A phenylalanine, lying among other nonpolar residues on a helical face edged with arginines, marked the binding site on the Apea-like HEPN domain-containing protein from Pseudomonas. The starting design was a helical minibinder of 92 residues.

Target sequence: MPQRDIEPLDLLAFEFFREFARCEYCLKISGFLTGSPRAPKANWTTFAQSIEQLFNEPGEQLADAIGYYLEHPPKKQIVGEEGLTWEQELPNHANVADLVLKLVCRVRNNLFHGGKFNGHWFEPQRSDDLLRAGLIILRSAISASPQVSQAYAGRAE

Starting binder: QDDDDDDDDELFDALFELFDIFDSPEAERKLLLLFIAMRNGGPEDEILFRVKKLMEELEKQAKENNDEDKSAVAKIIFKKLYKAIQDIFKNQ

A model of the two together, with the target as the first chain:
């Protein structure tokens, strides 16, 4: 097996992955569910509605992170006629909180489409910015919900 | 209809379930190496090797702590993870 150095961006991406996964679990156990009983999914739209005021009146740090996502939205990888390509169209959304959280979901989904990037960080500074802003958005959103933040802090079993 | 919330959900669910069962720096490092291998897009045998190493570490920890419930949960999670990885590479 080839050995390679772990890069700082790898550590940041891993931190984002763990944080997103924990937030997603906490949404599901706090009642923000969609999908089916055999394949439950976190309902980011209903969660976004529950904390919409935070995104309407953000503090400075959160406002900067939201602004970055709105000015530099992550793209979605799709299958086109000539193979894999990128969609720039914004996801469907009910409000700004829903939009921004769906863009954070897009960043998570893009982490494992690296087969198309062959393990290299395409645009490393942009990836770093998206990951750091995404962490701010996730942590702020979780903290704004009493039930989700309690699940996040405790043993939610 | 299919915005961004349906991509790779089964894979992420399996990886998330591993989040709560490791409790050592060694287990965390093996999960990090699995994450990097998956982000690199394979090859499949490298990813499966990393899954095996993580499974062995968690089974070792469960045995050391005499925690049969943790071992049973880990086996279920690893079966899900193996299938999700195989499904990804089956379509290539």
């Amino acid at each position: 097996m080839p050995q390679r150095d772990i890069e700082p961006l790898d550590l940041l991406a891993f931190e984002f992955f763990r944080e997103f996964a924990r937030c997603e679990y906490c949404l599901k156990i706090s009642g923000f569910l969609t999908g089916s009983p055999r394949a439950p999914k976190a309902n980011w739209t209903t969660f976004a509605q529950s904390i919409e005021q935070l995104f309407n009146e953000p503090g400075e740090q959160l406002a900067d992170a939201i602004g970055y996502y709105l000015e530099h939205p992550p793209k979605k990888q799709i299958v086109g006629e000539e193979g894999l390509t990128w969609e720039q169209e914004l996801p469907n959304h009910a409000n700004v909180a829903d939009l921004v959280l769906k863009l954070v979901c897009r960043v998570r989904n893009n982490l494992f489409h690296g087969g198309k990037f062959n393990g290299h960080w395409f645009e490393p500074q942009r990836s770093d910015d998206l990951l750091r802003a995404g962490l701010i958005i996730l942590r702020s959103a979780i903290s704004a919900s009493p039930q989700v933040s309690q699940a996040y802090a405790g043993r939610a079993e | 209809q299919d915005d961004d919330d349906d991509d790779d959900d089964e894979l992420f669910d399996a990886l998330f379930e591993l989040f709560d069962i490791f409790d050592s720096p060694e287990a965390e490092r093996k999960l990090l190496l699995l994450f990097i291998a998956m982000r690199n897009g394979g090859p499949e045998d490298e990813i499966l090797f990393r899954v095996k190493k993580l499974m062995e570490e968690l089974e070792k920890q469960a045995k050391e702590n005499n925690d049969e419930d943790k071992s049973a949960v880990a086996k279920i999670i690893f079966k899900k993870l193996y299938k999700a990885i195989q499904d990804i590479f089956k379509n290539q």

That phenylalanine, the target's F112, met binder helix 1 through L11, F12 and L15, and helix 2 through F35, M38 and R39. All structures and binding outcomes here were computed, not measured. Each mutant was built on the running best, initially the starting design.

## Mutant 1

The D2N, D4Y, F12V, F35Y variant was predicted to bind far less tightly than the running best. The binder shifted, its V12 lost target F17, and its Y35 lost target L111. A shorter side chain and a hydroxyl may both have suited this nonpolar patch poorly, though neither was tested alone. Binder Y4 found new contacts around target W44 and D98.

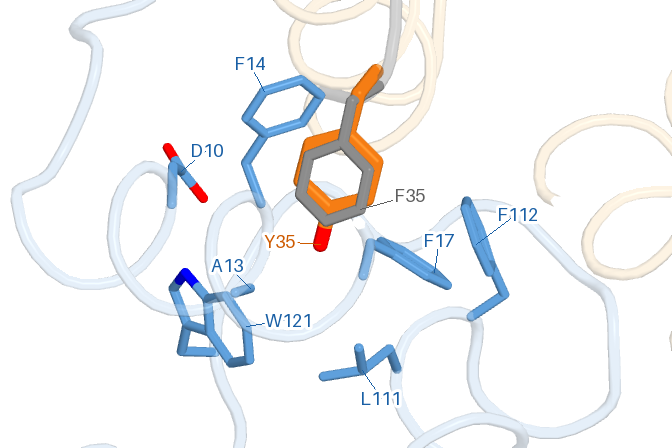
F35Y near target F14, F17, L111 and F112, with the old side chain gray, the new one orange and target residues blue. In every panel, a dashed line is a polar contact in that particular model; the text counts only contacts that most of the models share.

## Mutant 2

The predicted affinity of the N40H variant came out about even with the running best. The asparagine had rested against target G119, whereas the histidine only grazed it and target R4, D10 and W121. The mutation was not kept.

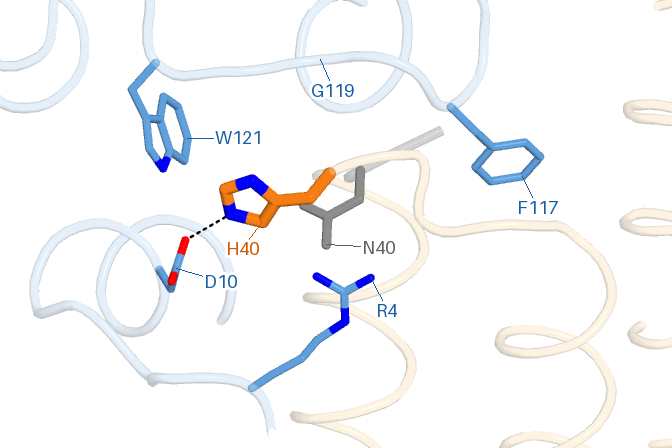
N40H near target R4, D10, G119 and W121.

## Mutant 3

F19Y outperformed the running best in predicted binding. The binder's ring still lay against target R18, and its new hydroxyl allowed a hydrogen bond to that residue. Tyrosine probably suited an arginine neighbour by offering both a flat face and a polar tip. This mutant became the running best.

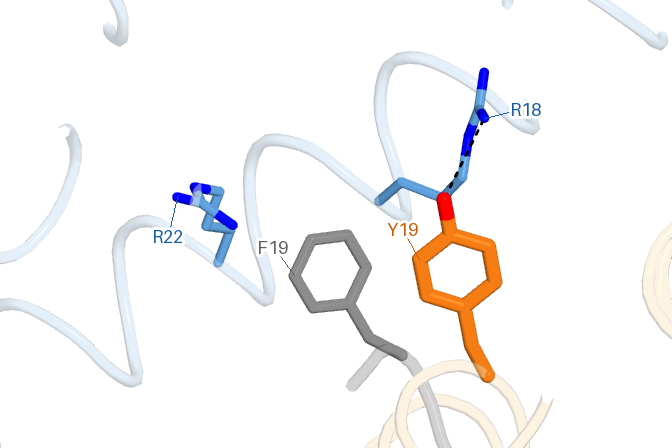
F19Y beside target R18 and R22.

## Mutant 4

In terms of predicted binding, D3N, E46D, R50M was a step backward. The shorter binder D46 lost the salt bridge to target R4, and binder M50 could not replace the arginine's hydrogen bond to the backbone of target P2. Binder position 3 made little contact either way, so the losses in helix 3 seemed the likelier cause.

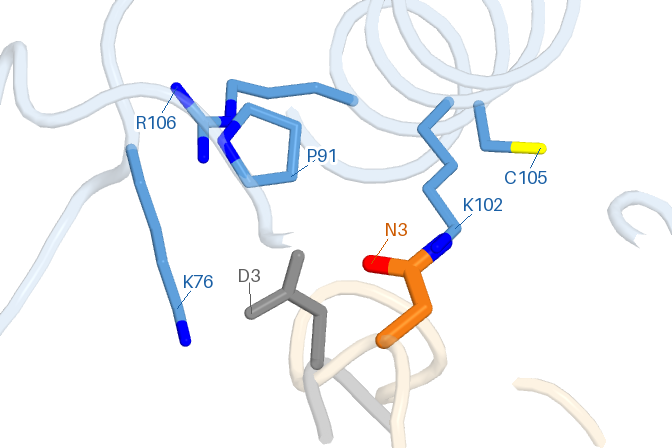
D3N near target K76, P91 and K102.

## Mutant 5

With D4Y, F16M, I36V, R39K set against the running best, the predicted advantage went to the running best. In a shifted pose, binder K39 kept the hydrogen bond to the backbone of target L111 but no longer packed against target A13, L111 or F112. Binder V36 lost target I6, and M16 exchanged target R22 for E24. The thinner packing may have outweighed the contacts binder Y4 made around target W44.

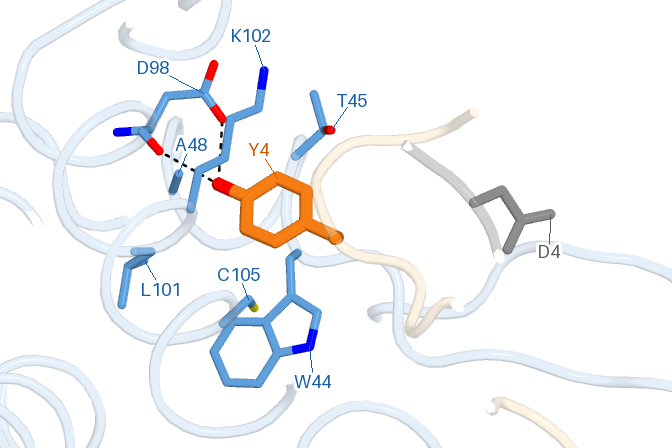
D4Y near target W44, D98, L101 and K102, with the old binder laid onto the new pose.

## Mutant 6

Modeling suggested that, upon Q1S, F12L, N40H, the binder retained its affinity. As the pose moved, binder L12 held target R108 and F112 but traded F17 and L111 for N109. Binder H40 hydrogen-bonded to target R4 and D10, while helix 1 lost some polar contacts. Gains and losses may have cancelled, and the running best stood.

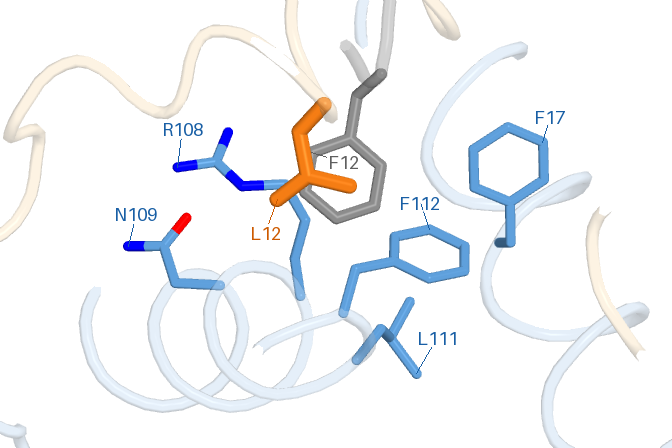
F12L among target F17, R108, N109, L111 and F112.

## Mutant 7

The F12V, R39Y, N40M variant was expected to bind much more weakly than the running best. It could not be placed on the target with confidence, leaving no new contacts to interpret. Binder F12 and R39 had both gripped target L111 and F112, so replacing them together plausibly undermined the centre of the interface.

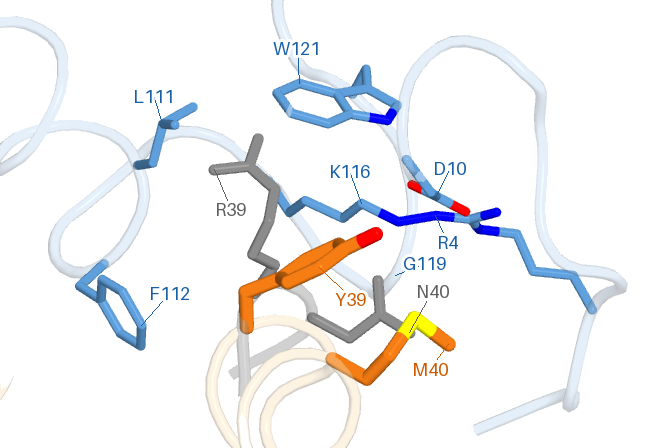
R39Y and N40M, with target L111, F112 and W121.

## Mutant 8

For Q1S, computed affinity came out level with the running best. Neither glutamine nor serine at the binder's tip made lasting contact with the target, and the mutation was left behind.

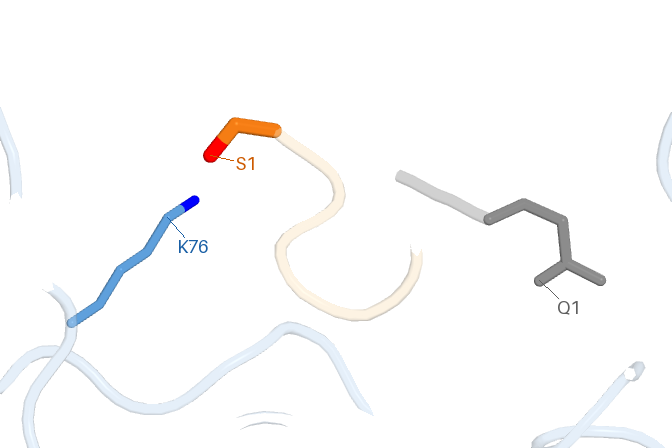
Q1S with target K76, the old binder laid onto the new pose.

## Mutant 9

F16H matched the running best in predicted binding. The histidine kept contact with target A21 and let go of target R22, suggesting that binder position 16 did not need a strongly hydrophobic ring. It was not carried forward.

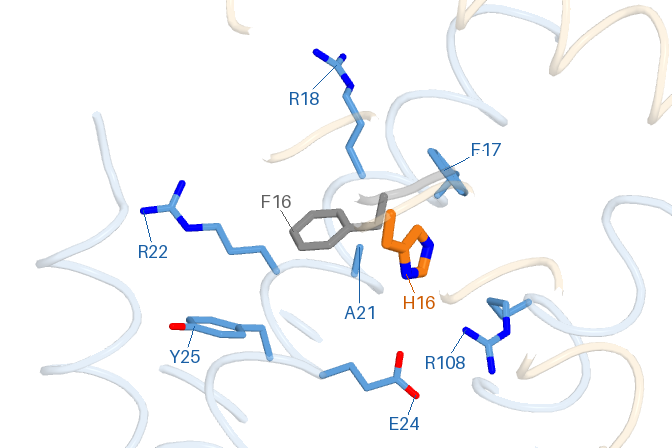
F16H near target F17, A21, R22 and E24.

## Mutant 10

For predicted binding, F22R, N40H, D45E was an improvement over the running best. Binder H40 hydrogen-bonded to target D10 and packed against target H120 and W121, where the asparagine had only brushed target R4 and K116. Binder R22 made no stable contact, and E45 hardly reached target M1. Histidine was the visible change, but it had brought no gain alone in an earlier background, so the credit remained shared. All three mutations were kept.

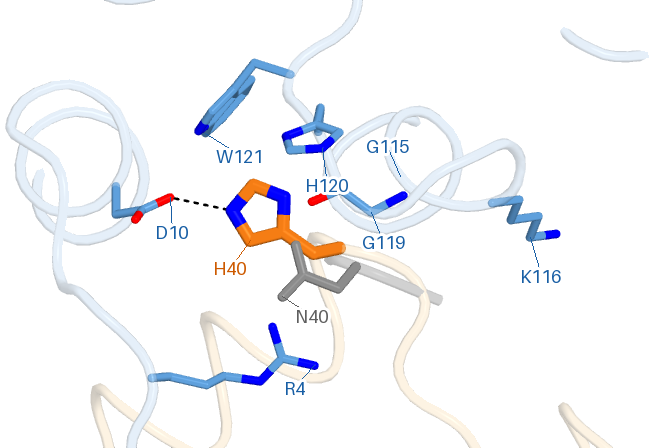
N40H near target D10, H120 and W121.

## Mutant 11

The modelled comparison of D4E, L11A, F12M, A37I with the running best went heavily against the variant. No reliable bound arrangement emerged. Binder L11 and F12 had both covered target F112, and A37 had sat against target R4. Stripping the first contact or crowding the last could have hurt, but the causes could not be separated.

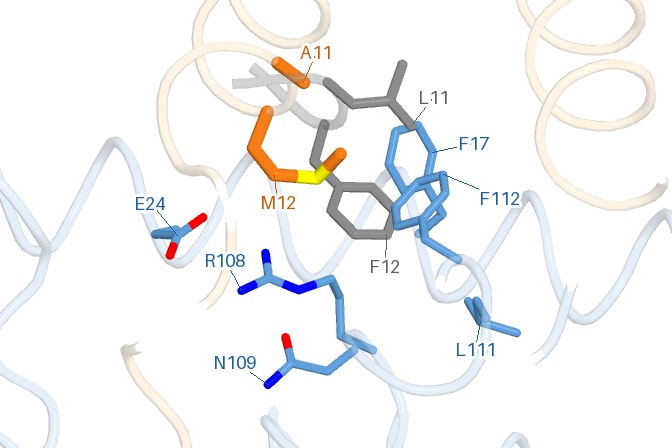
F12M and L11A, with target F17, R108 and F112.

## Mutant 12

Upon L31A, modeling indicated a large loss of affinity. The leucine had packed against target F14, which alanine scarcely reached. Binder Y19 also lost its hydrogen bond to target R18, and binder F12 its contact with target L111. The leucine's bulk may therefore have supported the surrounding interface as well as covering F14.

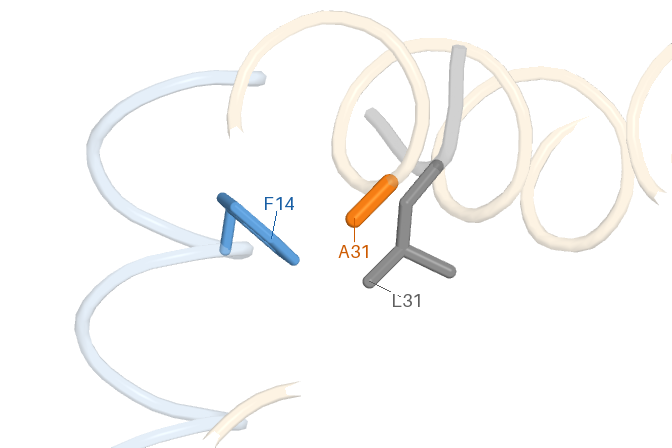
L31A beside target F14.

## Mutant 13

The M38W variant was predicted to bind far less tightly than the running best. Tryptophan kept the methionine's contact with target F112, hydrogen-bonded to its backbone and reached target G115. Yet binder F12 and F35 both lost target L111, and binder L33 lost target I6. The bulky ring probably disturbed neighbouring packing worth more than its own new contacts.

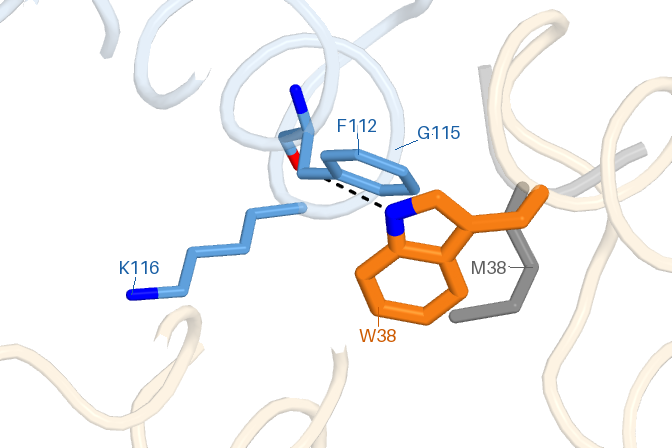
M38W near target F112, G115 and K116.

## Mutant 14

The computed affinity of the D3Y, F35Y, R39Q, E46M variant fell far behind the running best. Its placement was too uncertain to read. The mutations put a hydroxyl on binder F35 in its nonpolar pocket, removed the arginine that had lain along target F112 and W121, and took away the charge paired with target R4. Any of these might have contributed.

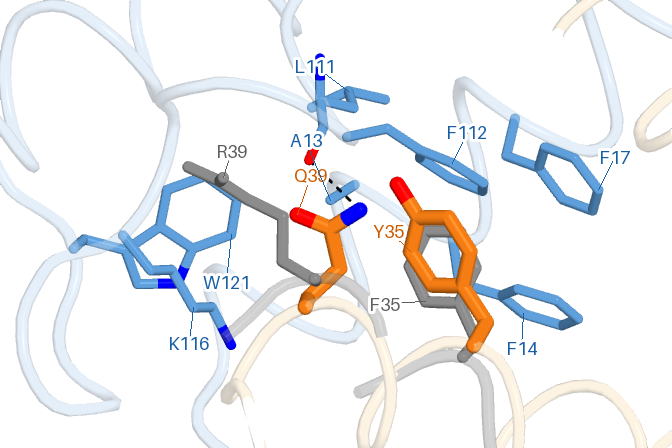
F35Y and R39Q, with target F17, L111, F112 and W121.

## Mutant 15

The set F16Q, L32M, M38I, S71L was on a par with the running best in predicted binding. In a shifted pose, binder Q16 hydrogen-bonded to target E24 and R108, as an amide that both donates and accepts can. Binder I38 still touched target F112, and L71 made no steady contact. Perhaps offsetting the new bonds, binder M32 lost target I6 and Y19 lost its hydrogen bond to target R18. The set was not adopted.

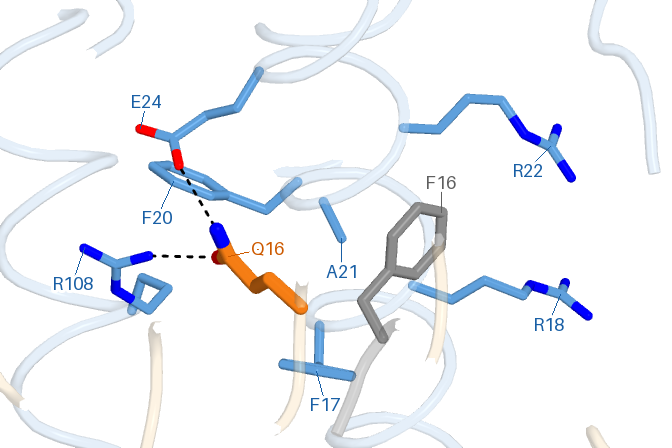
F16Q near target F17, A21, E24 and R108.

## Mutant 16

In terms of predicted binding, D9L, F12L, F16Q, L32M was a step forward. Binder L9 gave up a salt bridge to target R108 but escaped the like charge of target E24 and packed against target N109. The pose moved, and binder D13 took over the salt bridge. Binder L12 kept all the phenylalanine's partners and added target N109, while Q16 again bonded to target E24 and R108. Binder M32 retained only target F14, and Y19 moved its hydrogen bond to target R22.

Since F16Q and L32M had also appeared in the preceding tie, the two leucines may have made the difference, though this was not isolated. All four mutations entered the running best.

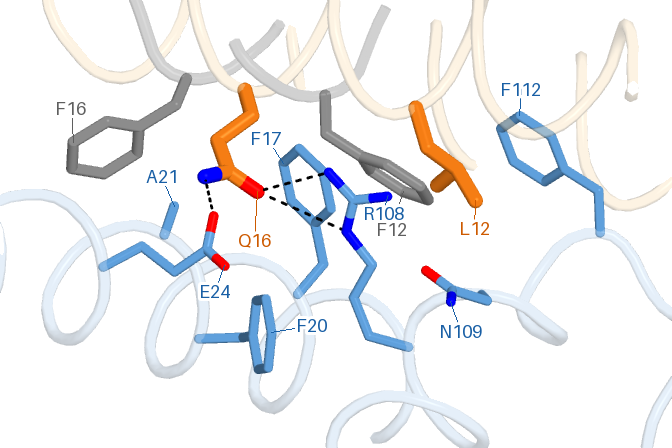
F12L and F16Q among target F17, E24, R108, N109 and F112.

## Mutant 17

Between D4Y, D8S, L15I, I88Y and the running best, the prediction was a tie. Binder I15 preserved the packing on target F17 and F112, whereas S8 lost F112. Binder Y88 traded target F117 for a hydrogen bond to the backbone of F112. Binder Y4 again lay against target W44 and bonded to D98, yet the added contacts brought no net gain, and the set was not kept.

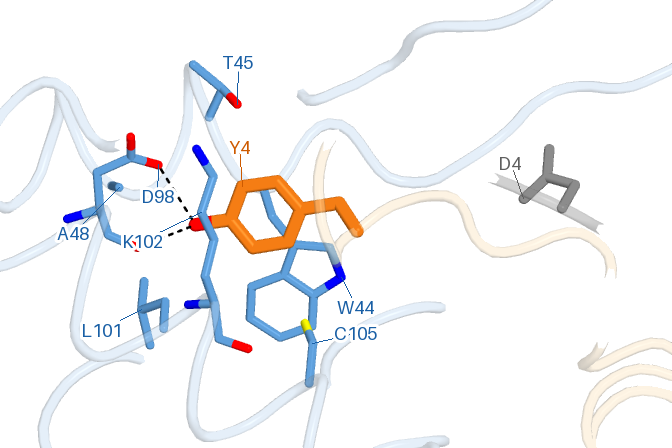
D4Y near target W44, D98, L101 and K102, with the old binder laid onto the new pose.

## What the predictions favored

The best design was mutant 16, carrying D9L, F12L, F16Q, F19Y, F22R, L32M, N40H and D45E. It had a confidently modelled interface and was predicted to bind far better than the start.

Final binder: QDDDDDDDLELLDALQELYDIRDSPEAERKLMLLFIAMRHGGPEEEILFRVKKLMEELEKQAKENNDEDKSAVAKIIFKKLYKAIQDIFKNQ

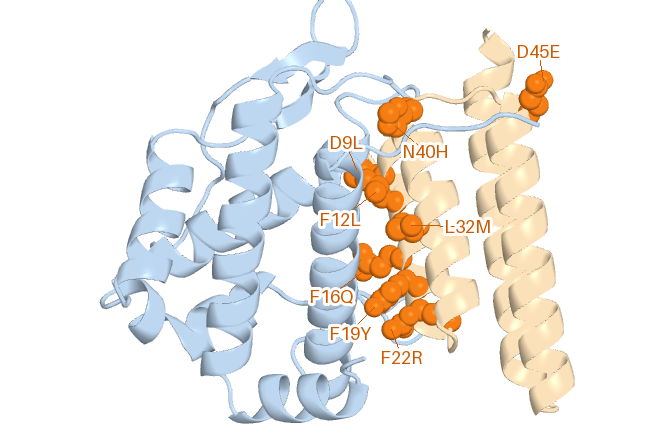
The final complex, with the target pale blue, the binder pale orange and side chains that differ from the start as orange spheres.

The predictions favored a nonpolar core over target F14, F17, L111 and F112, built from binder L11, L15, F35, leucine or phenylalanine at 12, and a medium-sized side chain at 38. Binder L31 mattered when tested, although it was not among the final direct contacts.

Around that core, they favored polar groups matched to the target. Binder Y19 lay against target R18 and R22, the clearest single gain. Binder Q16 linked target E24 and R108, R39 bonded to the backbone of target L111, H40 engaged target R4 and D10, and E46 paired with target R4.

The changes to avoid were alanine at binder position 31 and tryptophan at 38. Valine at 12, tyrosine at 35 and replacements of R39 or E46 appeared only in mutants with weaker predicted binding, though always alongside other mutations. Extra contacts from tyrosine at binder position 4 never came with a predicted gain.